The target was a lytic polysaccharide monooxygenase from Pseudomonas.

Target sequence: MSKNVKDYKNLDEVKKAIPDGQLCSAGNSVDASERASAAKEVGSARILVLANDKSGLDVPANWQAQTLAKGADNKVKMRYKIQAAHNPSYWEIYVSKPDYDPKVRALNWDDLELVGEFGDVSPINGYYELDVDLKDSEGRRVIYSRWQRQDSAGEGFYNCSDVNIVSSR

Starting binder sequence: SEQRRDLEELLALVDDPEKSDNEKLVIVYLMLKVILGSAEEARRKMAEMARRSKSPQEAIDAGKRFAQEALARIRARDQ

Here is the predicted structure of the unmutated complex.
């Protein structure tokens, strides 16, 4: 389920719409098979709800991470499978800090650092592809994506991907 | 009972070989909500299971055992 969040560049307004502890359940539909496919392109996501209660995506748990290998330039290609293209739009990509442990508590905004901003990306064969510079990030992390429509619908789409970031070296 | 039927359905879903470990963890959380009657208690139990488990599969197995035991008690009560 997506939340209709206004197109704000102000992080404080985004945080009002998506409060701490509710980041991973924000925005997205619960179509498990399609969400799992998108998550596999980025890494394991805390998805795929067989009931209408999406709050389970937020709970502390032993979430399975997928390996995500950085290139020599520290970049990864993140591919987001979509049901429908939405343009114009923009993307923000965040990575959790090293001390965040998903087994202990839900994800808070202060656990995240912004690592990428992308303007209006054109879809390719049912995906949006982003070349994200993960810099020195390594190990078990959550990658948090914010896809914000800039059309009249104004929807925001949000996703947590559980990953284990490794260097290609 | 409604609790019994919900739990039976969720246990079948958690055993579906096409479900990923993360999908099964969400199903375990839902089973705990049904059993414990509280999202807060379900969250605490999930965190407890995560701390005691070395892998997602161990946490899933612990949740399944907890739910199977609860279902047995519910079935006996419904007799």
């Amino acid at each position: 389920m997506s939340k209709n969040v206004k197109d704000y560049k102000n992080l404080d307004e985004v945080k009002k719409a998506i409060p701490d502890g509710q980041l991973c359940s924000a925005g997205n539909s619960v179509d498990a098979s399609e969400r799992a496919s998108a998550a596999k392109e980025v890494g394991s996501a805390r998805i795929l709800v067989l009931a209408n209660d999406k709050s389970g995506l937020d709970v502390p748990a032993n979430w399975q991470a997928q390996t995500l290998a950085k290139g020599a330039d520290n970049k990864v290609k993140m591919r987001y499978k979509i049901q429908a293209a939405h343009n114009p739009s923009y993307w923000e990509i965040y990575v959790s800090k090293p001390d965040y442990d998903p087994k202990v508590r839900a994800l808070n905004w202060d656990d995240l650092e912004l690592v990428g901003e992308f303007g209006d990306v054109s879809p390719i064969n049912g995906y949006y592809e982003l070349d994200v510079d993960l810099k020195d990030s390594e190990g078990r992390r959550v990658i948090y994506s914010r896809w914000q429509r800039q059309d009249s619908a104004g929807e925001g789409f949000y996703n947590c991907s559980d990953v284990n970031i490794v260097s290609s070296r | 009972s409604e609790q019994r039927r919900d739990l039976e359905e969720l246990l079948a879903l958690v055993d579906d070989p096409e479900k990923s470990d993360n999908e099964k963890l969400v199903i375990v959380y839902l089973m705990l909500k049904v059993i414990l009657g509280s999202a807060e208690e379900a969250r605490r139990k999930m965190a407890e299971m995560a701390r005691r488990s070395k892998s997602p599969q161990e946490a899933i197995d612990a949740g399944k055992r907890f739910a199977q035991e609860a279902l047995a008690r519910i079935r006996a009560r419904d007799q």

None of these binders was made or tested, so all structures and binding effects are computed predictions.

## Variant 1: K33Y + S55R

With K33Y + S55R, predicted binding was far weaker than for the starting design. The binder's Lys33, in helix 2, had formed a salt bridge with target Asp53, and its loop residue Ser55 had made a backbone hydrogen bond to target Asn62. Tyrosine cannot supply that positive charge, but the variant had no reliable pose, and either substitution could have been responsible.

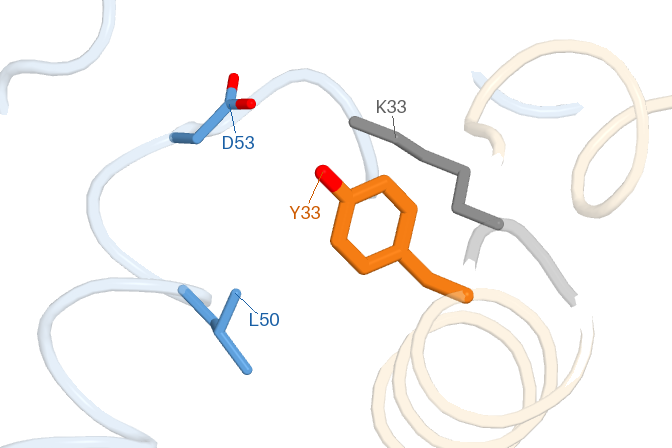
K33Y near target Leu50 and Asp53, with the old side chain gray, the new one orange and target residues blue. Dashes in these pictures mark polar contacts in a single prediction; only those that persist from model to model count as bonds in the text.

## Variant 2: K19Y + N22M + Y29H + S53T

K19Y + N22M + Y29H + S53T ranked far lower, and its placement was uncertain. In helix 2, Asn22 had hydrogen-bonded to target Ser44 and the backbone of Ala45 and Gln64, while Tyr29 had bonded to target Ser55 and rested on Gly56 and Val59. Losing Asn22's amide or shortening the ring at 29 may have mattered, although the two loop substitutions could not be excluded.

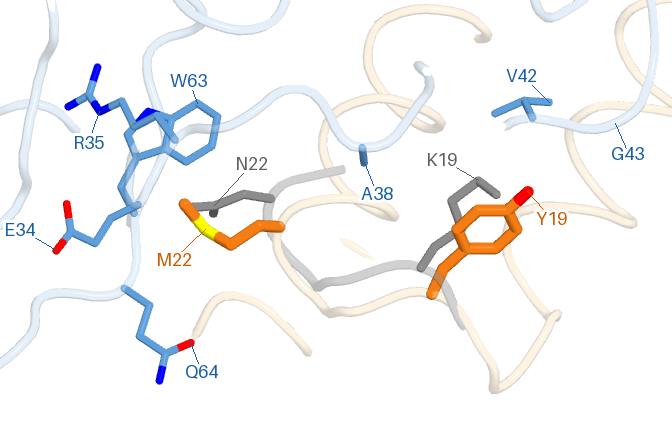
N22M and K19Y, with target residues including Ala38, Trp63 and Gln64.

## Variant 3: K19V

K19V improved predicted binding and became the baseline. Neither lysine nor valine at this loop position touched the target consistently. Elsewhere, binder Ala59 gained contact with target Asn62, and binder Ser55 lost its backbone hydrogen bond to it. The contacts did not clearly explain the gain.

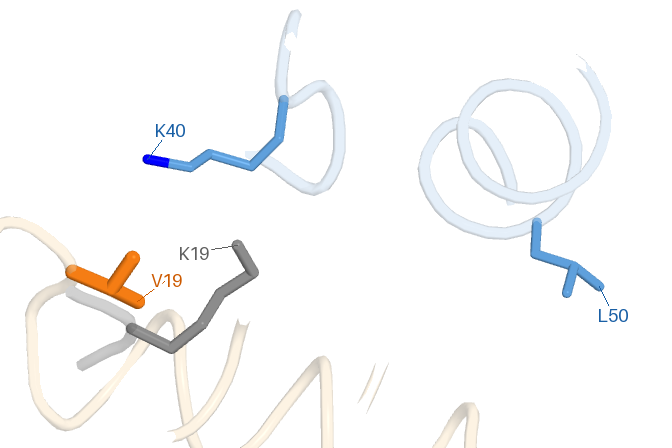
K19V with target Lys40 and Leu50.

## Variant 4: R4Q + A12R + V26P + S55T

The modelled interaction got weaker with R4Q + A12R + V26P + S55T. The pose shifted, and the new Arg12 in helix 1 sat near target Arg46, a like charge. Binder Val26 had packed against target Ala38 and Trp63, whereas proline met Gly56 and Trp63. Charge repulsion and proline's disruption of helix 2 were both plausible causes.

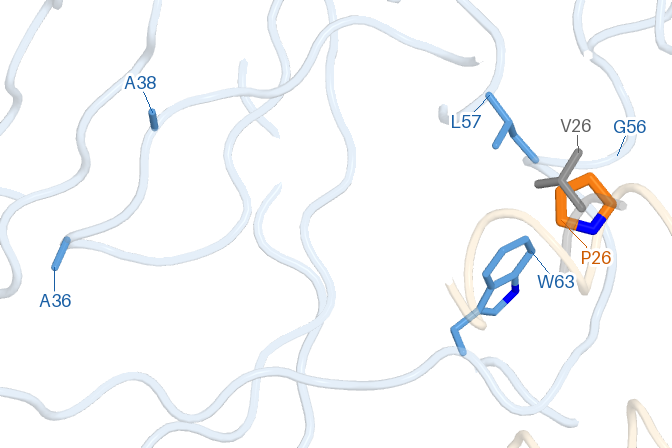
V26P with target residues including Ala38, Gly56 and Trp63.

## Variant 5: E9D

Predicted binding was essentially unchanged by E9D, so the baseline stayed. The shorter acid in helix 1 still touched target Ile47 but lost the hydrogen bond to Ser44, while binder Glu23 picked up contact with target Ser37. That bond seemed either dispensable or easily offset.

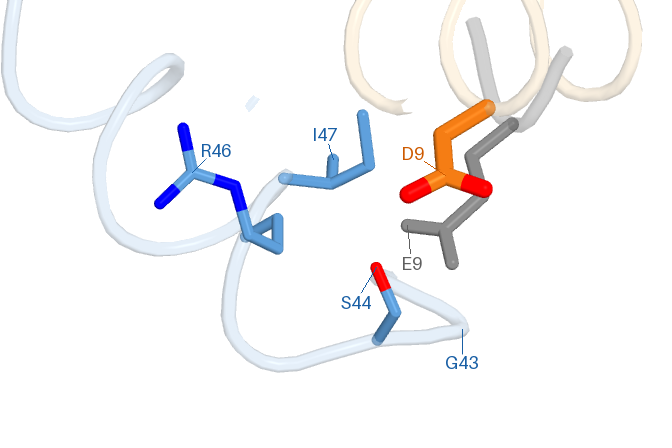
E9D with target Gly43, Ser44, Arg46 and Ile47.

## Variant 6: D21L + L30Q

D21L + L30Q ranked higher, and both helix 2 substitutions were carried forward. Asp21 had only grazed target Gln64, whereas leucine packed against it. Gln30 exchanged leucine's contact with target Leu50 for a hydrogen bond to the Asp53 backbone. Around target Asn62, binder Ala50 gained packing and binder Ser53 and Ser55 gained backbone hydrogen bonds, though Ala59 lost contact. Either the nonpolar surface at 21 or the amide at 30 could have helped.

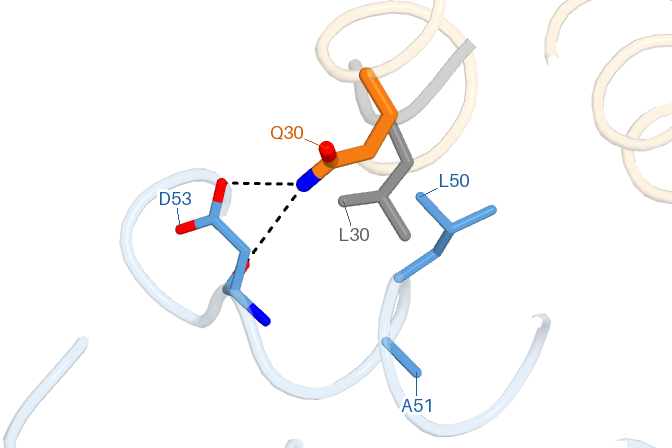
L30Q with target Leu50, Ala51 and Asp53.

## Variant 7: L21P + N22D + E23H + Y29E

L21P + N22D + E23H + Y29E greatly reduced predicted binding and left no dependable pose. All lay in helix 2, where Leu21 had contacted target Gln64, Asn22 had met Trp63 and Gln64, Glu23 had touched Ala36 and Ser37, and Tyr29 had covered Gly56 and Val59. Replacing that ring with a charge on a nonpolar patch was one possible cause among several.

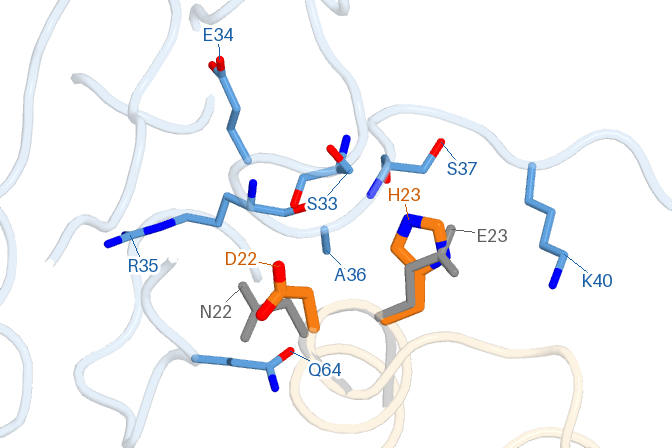
E23H and N22D laid onto the earlier design's pose, with target residues including Ala36, Ser37 and Gln64.

## Variant 8: A50D

A50D alone made predicted binding much weaker. Ala50, in helix 3, had nestled against target Ala61, Asn62 and Lys103. Aspartate kept the first two and added a hydrogen bond to the Asn62 backbone, but lost Lys103, and binder Ala47 came away from target Pro60. The site probably suited a small, neutral residue, with the new bond failing to repay the cost of crowding in a charge.

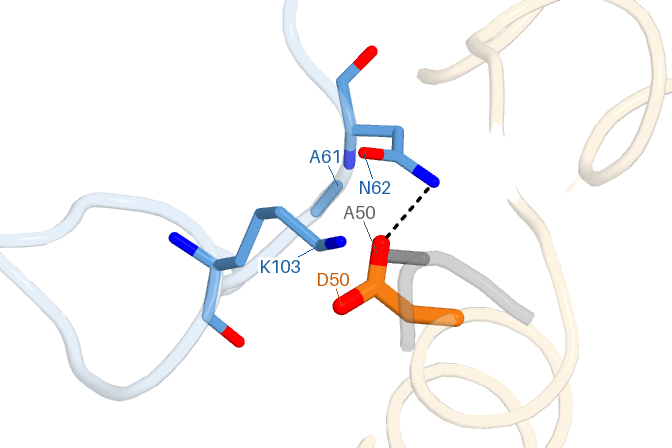
A50D with target Ala61, Asn62 and Lys103.

## Variant 9: L10F + L21E + N22D + E23D

L10F + L21E + N22D + E23D ranked well below the baseline. Phe10 preserved the contact with target Leu50, but Glu21 hardly reached Gln64, and Asp23 lost Ala36 and Ser37. Asp22 kept Trp63 and the bond to the Gln64 backbone while losing its packing against Gln64. Binder Ala50, Ser53 and Ser55 all let go of target Asn62, although Leu25 gained it. The run of acids may have loosened this part of the interface.

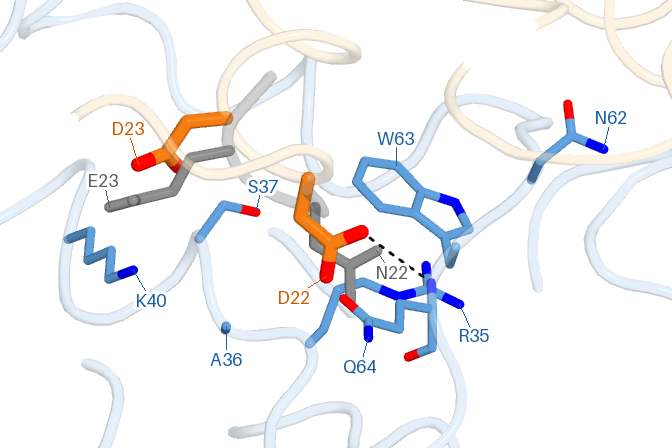
N22D and E23D with target residues including Ser37, Trp63 and Gln64.

## Variant 10: L10K + E18D + L21E + A50Y

For L10K + E18D + L21E + A50Y, the modelled interaction became far weaker, with no trustworthy pose. Charges replaced the leucines that had rested on target Leu50 and Gln64, and a large ring replaced the binder's Ala50. That fitted a preference for a small residue there, but did not isolate it.

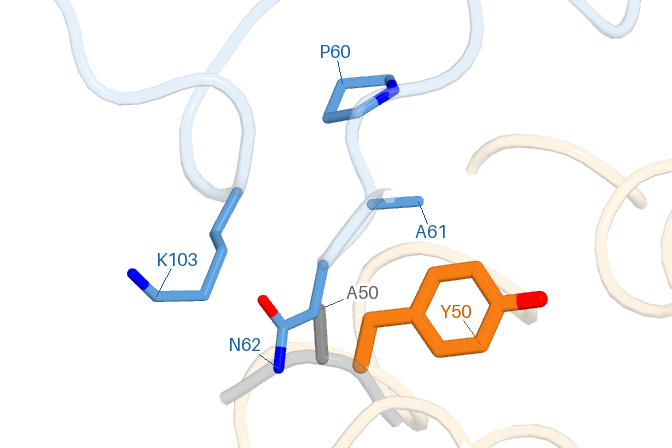
A50Y with target Pro60, Ala61, Asn62 and Lys103.

## Variant 11: A39E + M46Y + R51E + A59Q

Predicted binding was stronger with A39E + M46Y + R51E + A59Q, which became the baseline. In helix 3, Tyr46 extended methionine's contact with target Val59 to Ala61. In helix 4, Ala59 had scarcely touched target Asn62, whereas glutamine hydrogen-bonded to its side chain and backbone and packed against Ala61. Glu39 and Glu51 only brushed target Ser55 and Lys103, respectively.

The pose shifted. Binder Ala50 traded packing on target Ala61 and Asn62 for a backbone bond to Asn62, binder Ser53 gained one to Lys103, and Ala47 left target Pro60. The broader ring and longer amide were plausible contributors, though neither was tried alone.

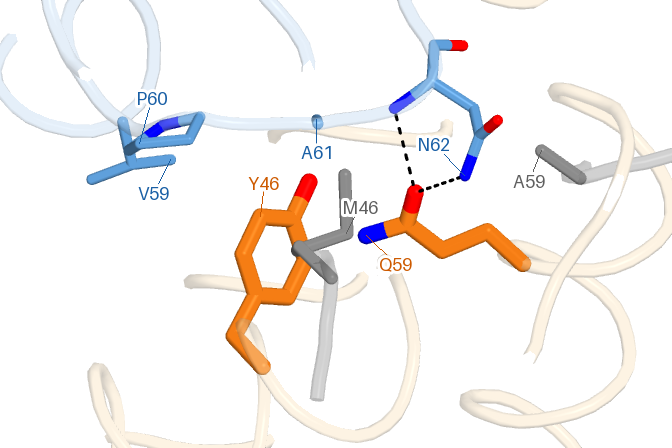
M46Y and A59Q with target Val59, Pro60, Ala61 and Asn62.

## Variant 12: L25I + Y29P + K33A + P56L

L25I + Y29P + K33A + P56L ranked much lower and could not be placed reliably. Binder Leu25 had contacted target Trp63, and Pro56 had lain against Asn62 and Gln64. Besides altering both, the variant removed Tyr29's ring and the charge that paired with target Asp53, and put proline inside helix 2. No single cause could be assigned.

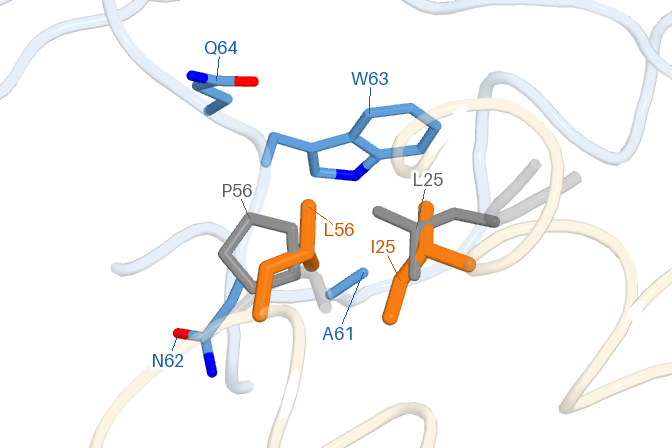
P56L and L25I with target Ala61, Asn62, Trp63 and Gln64.

## Variant 13: L25R

Predicted binding fell sharply with L25R. Leucine had packed against target Trp63, and the arginine variant had no credible pose. Although arginine can stack on aromatic rings, this spot apparently needed a compact nonpolar side chain.

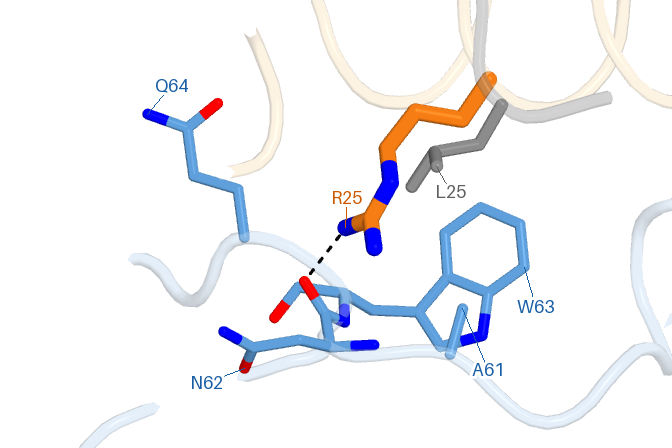
L25R with target Ala61, Asn62, Trp63 and Gln64.

## Variant 14: L13Y + L21F

L13Y + L21F ranked about level with the baseline and was not kept. Tyr13, in helix 1, lost leucine's contact with target Leu50, while Phe21 still packed against Gln64. Unless the effects cancelled, the first contact was minor and position 21 tolerated a larger nonpolar group.

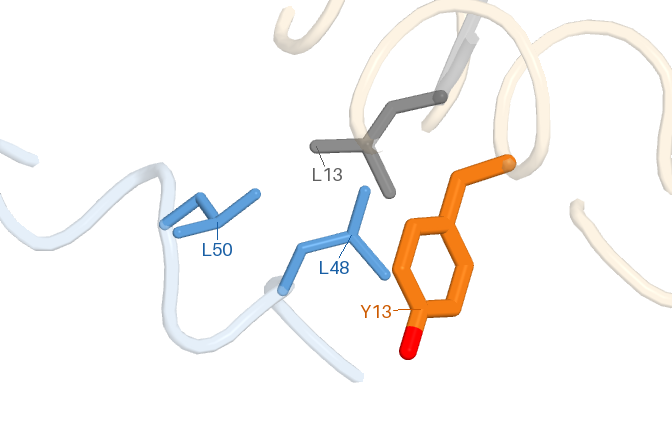
L13Y with target Leu48 and Leu50.

## Variant 15: L25K

L25K made the modelled interaction far weaker. Like arginine, lysine replaced the leucine against target Trp63 and left the pose unresolved, again suggesting that a long, charged side chain did not suit this position.

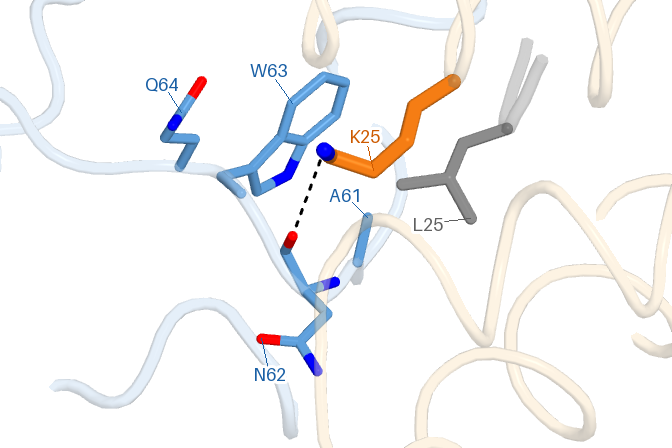
L25K with target Ala61, Asn62, Trp63 and Gln64.

## What the predictions favored

The best design was variant 11, carrying K19V + D21L + L30Q + A39E + M46Y + R51E + A59Q. It ranked far above the start, with a confidently predicted interface.

Final binder sequence: SEQRRDLEELLALVDDPEVSLNEKLVIVYQMLKVILGSEEEARRKYAEMAERSKSPQEQIDAGKRFAQEALARIRARDQ

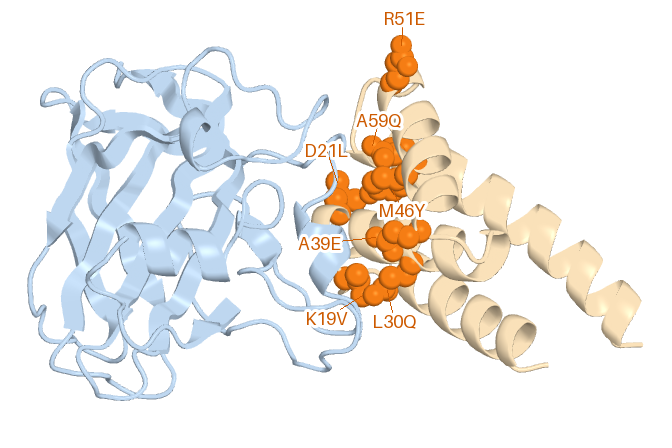
The final complex, with the target pale blue, the binder pale orange and side chains differing from the start as orange spheres.

The predictions favored nonpolar packing from helix 2, with Leu25 and Val26 on target Trp63, Tyr29 on Gly56 and Val59, and leucine or phenylalanine at 21 on Gln64. Asn22 bonded to the target's Gln64 backbone, and Lys33 paired with Asp53. Gln30's hydrogen bond was no longer among the final contacts.

Along the target's Val59 to Gln64 stretch, the preferred binder had an aromatic Tyr46, a small Ala50, Pro56 and a hydrogen-bonding Gln59, with the backbone of Ala50 and Ser53 also reaching target Lys103.

The clearest things to avoid, each shown by single substitutions, were a positive charge at binder position 25 and aspartate at 50. Prolines in helix 2, a cluster of acids at 21 to 23, and replacing Asn22, Tyr29 or Lys33 also accompanied weaker predicted binding, but only in combination with other changes.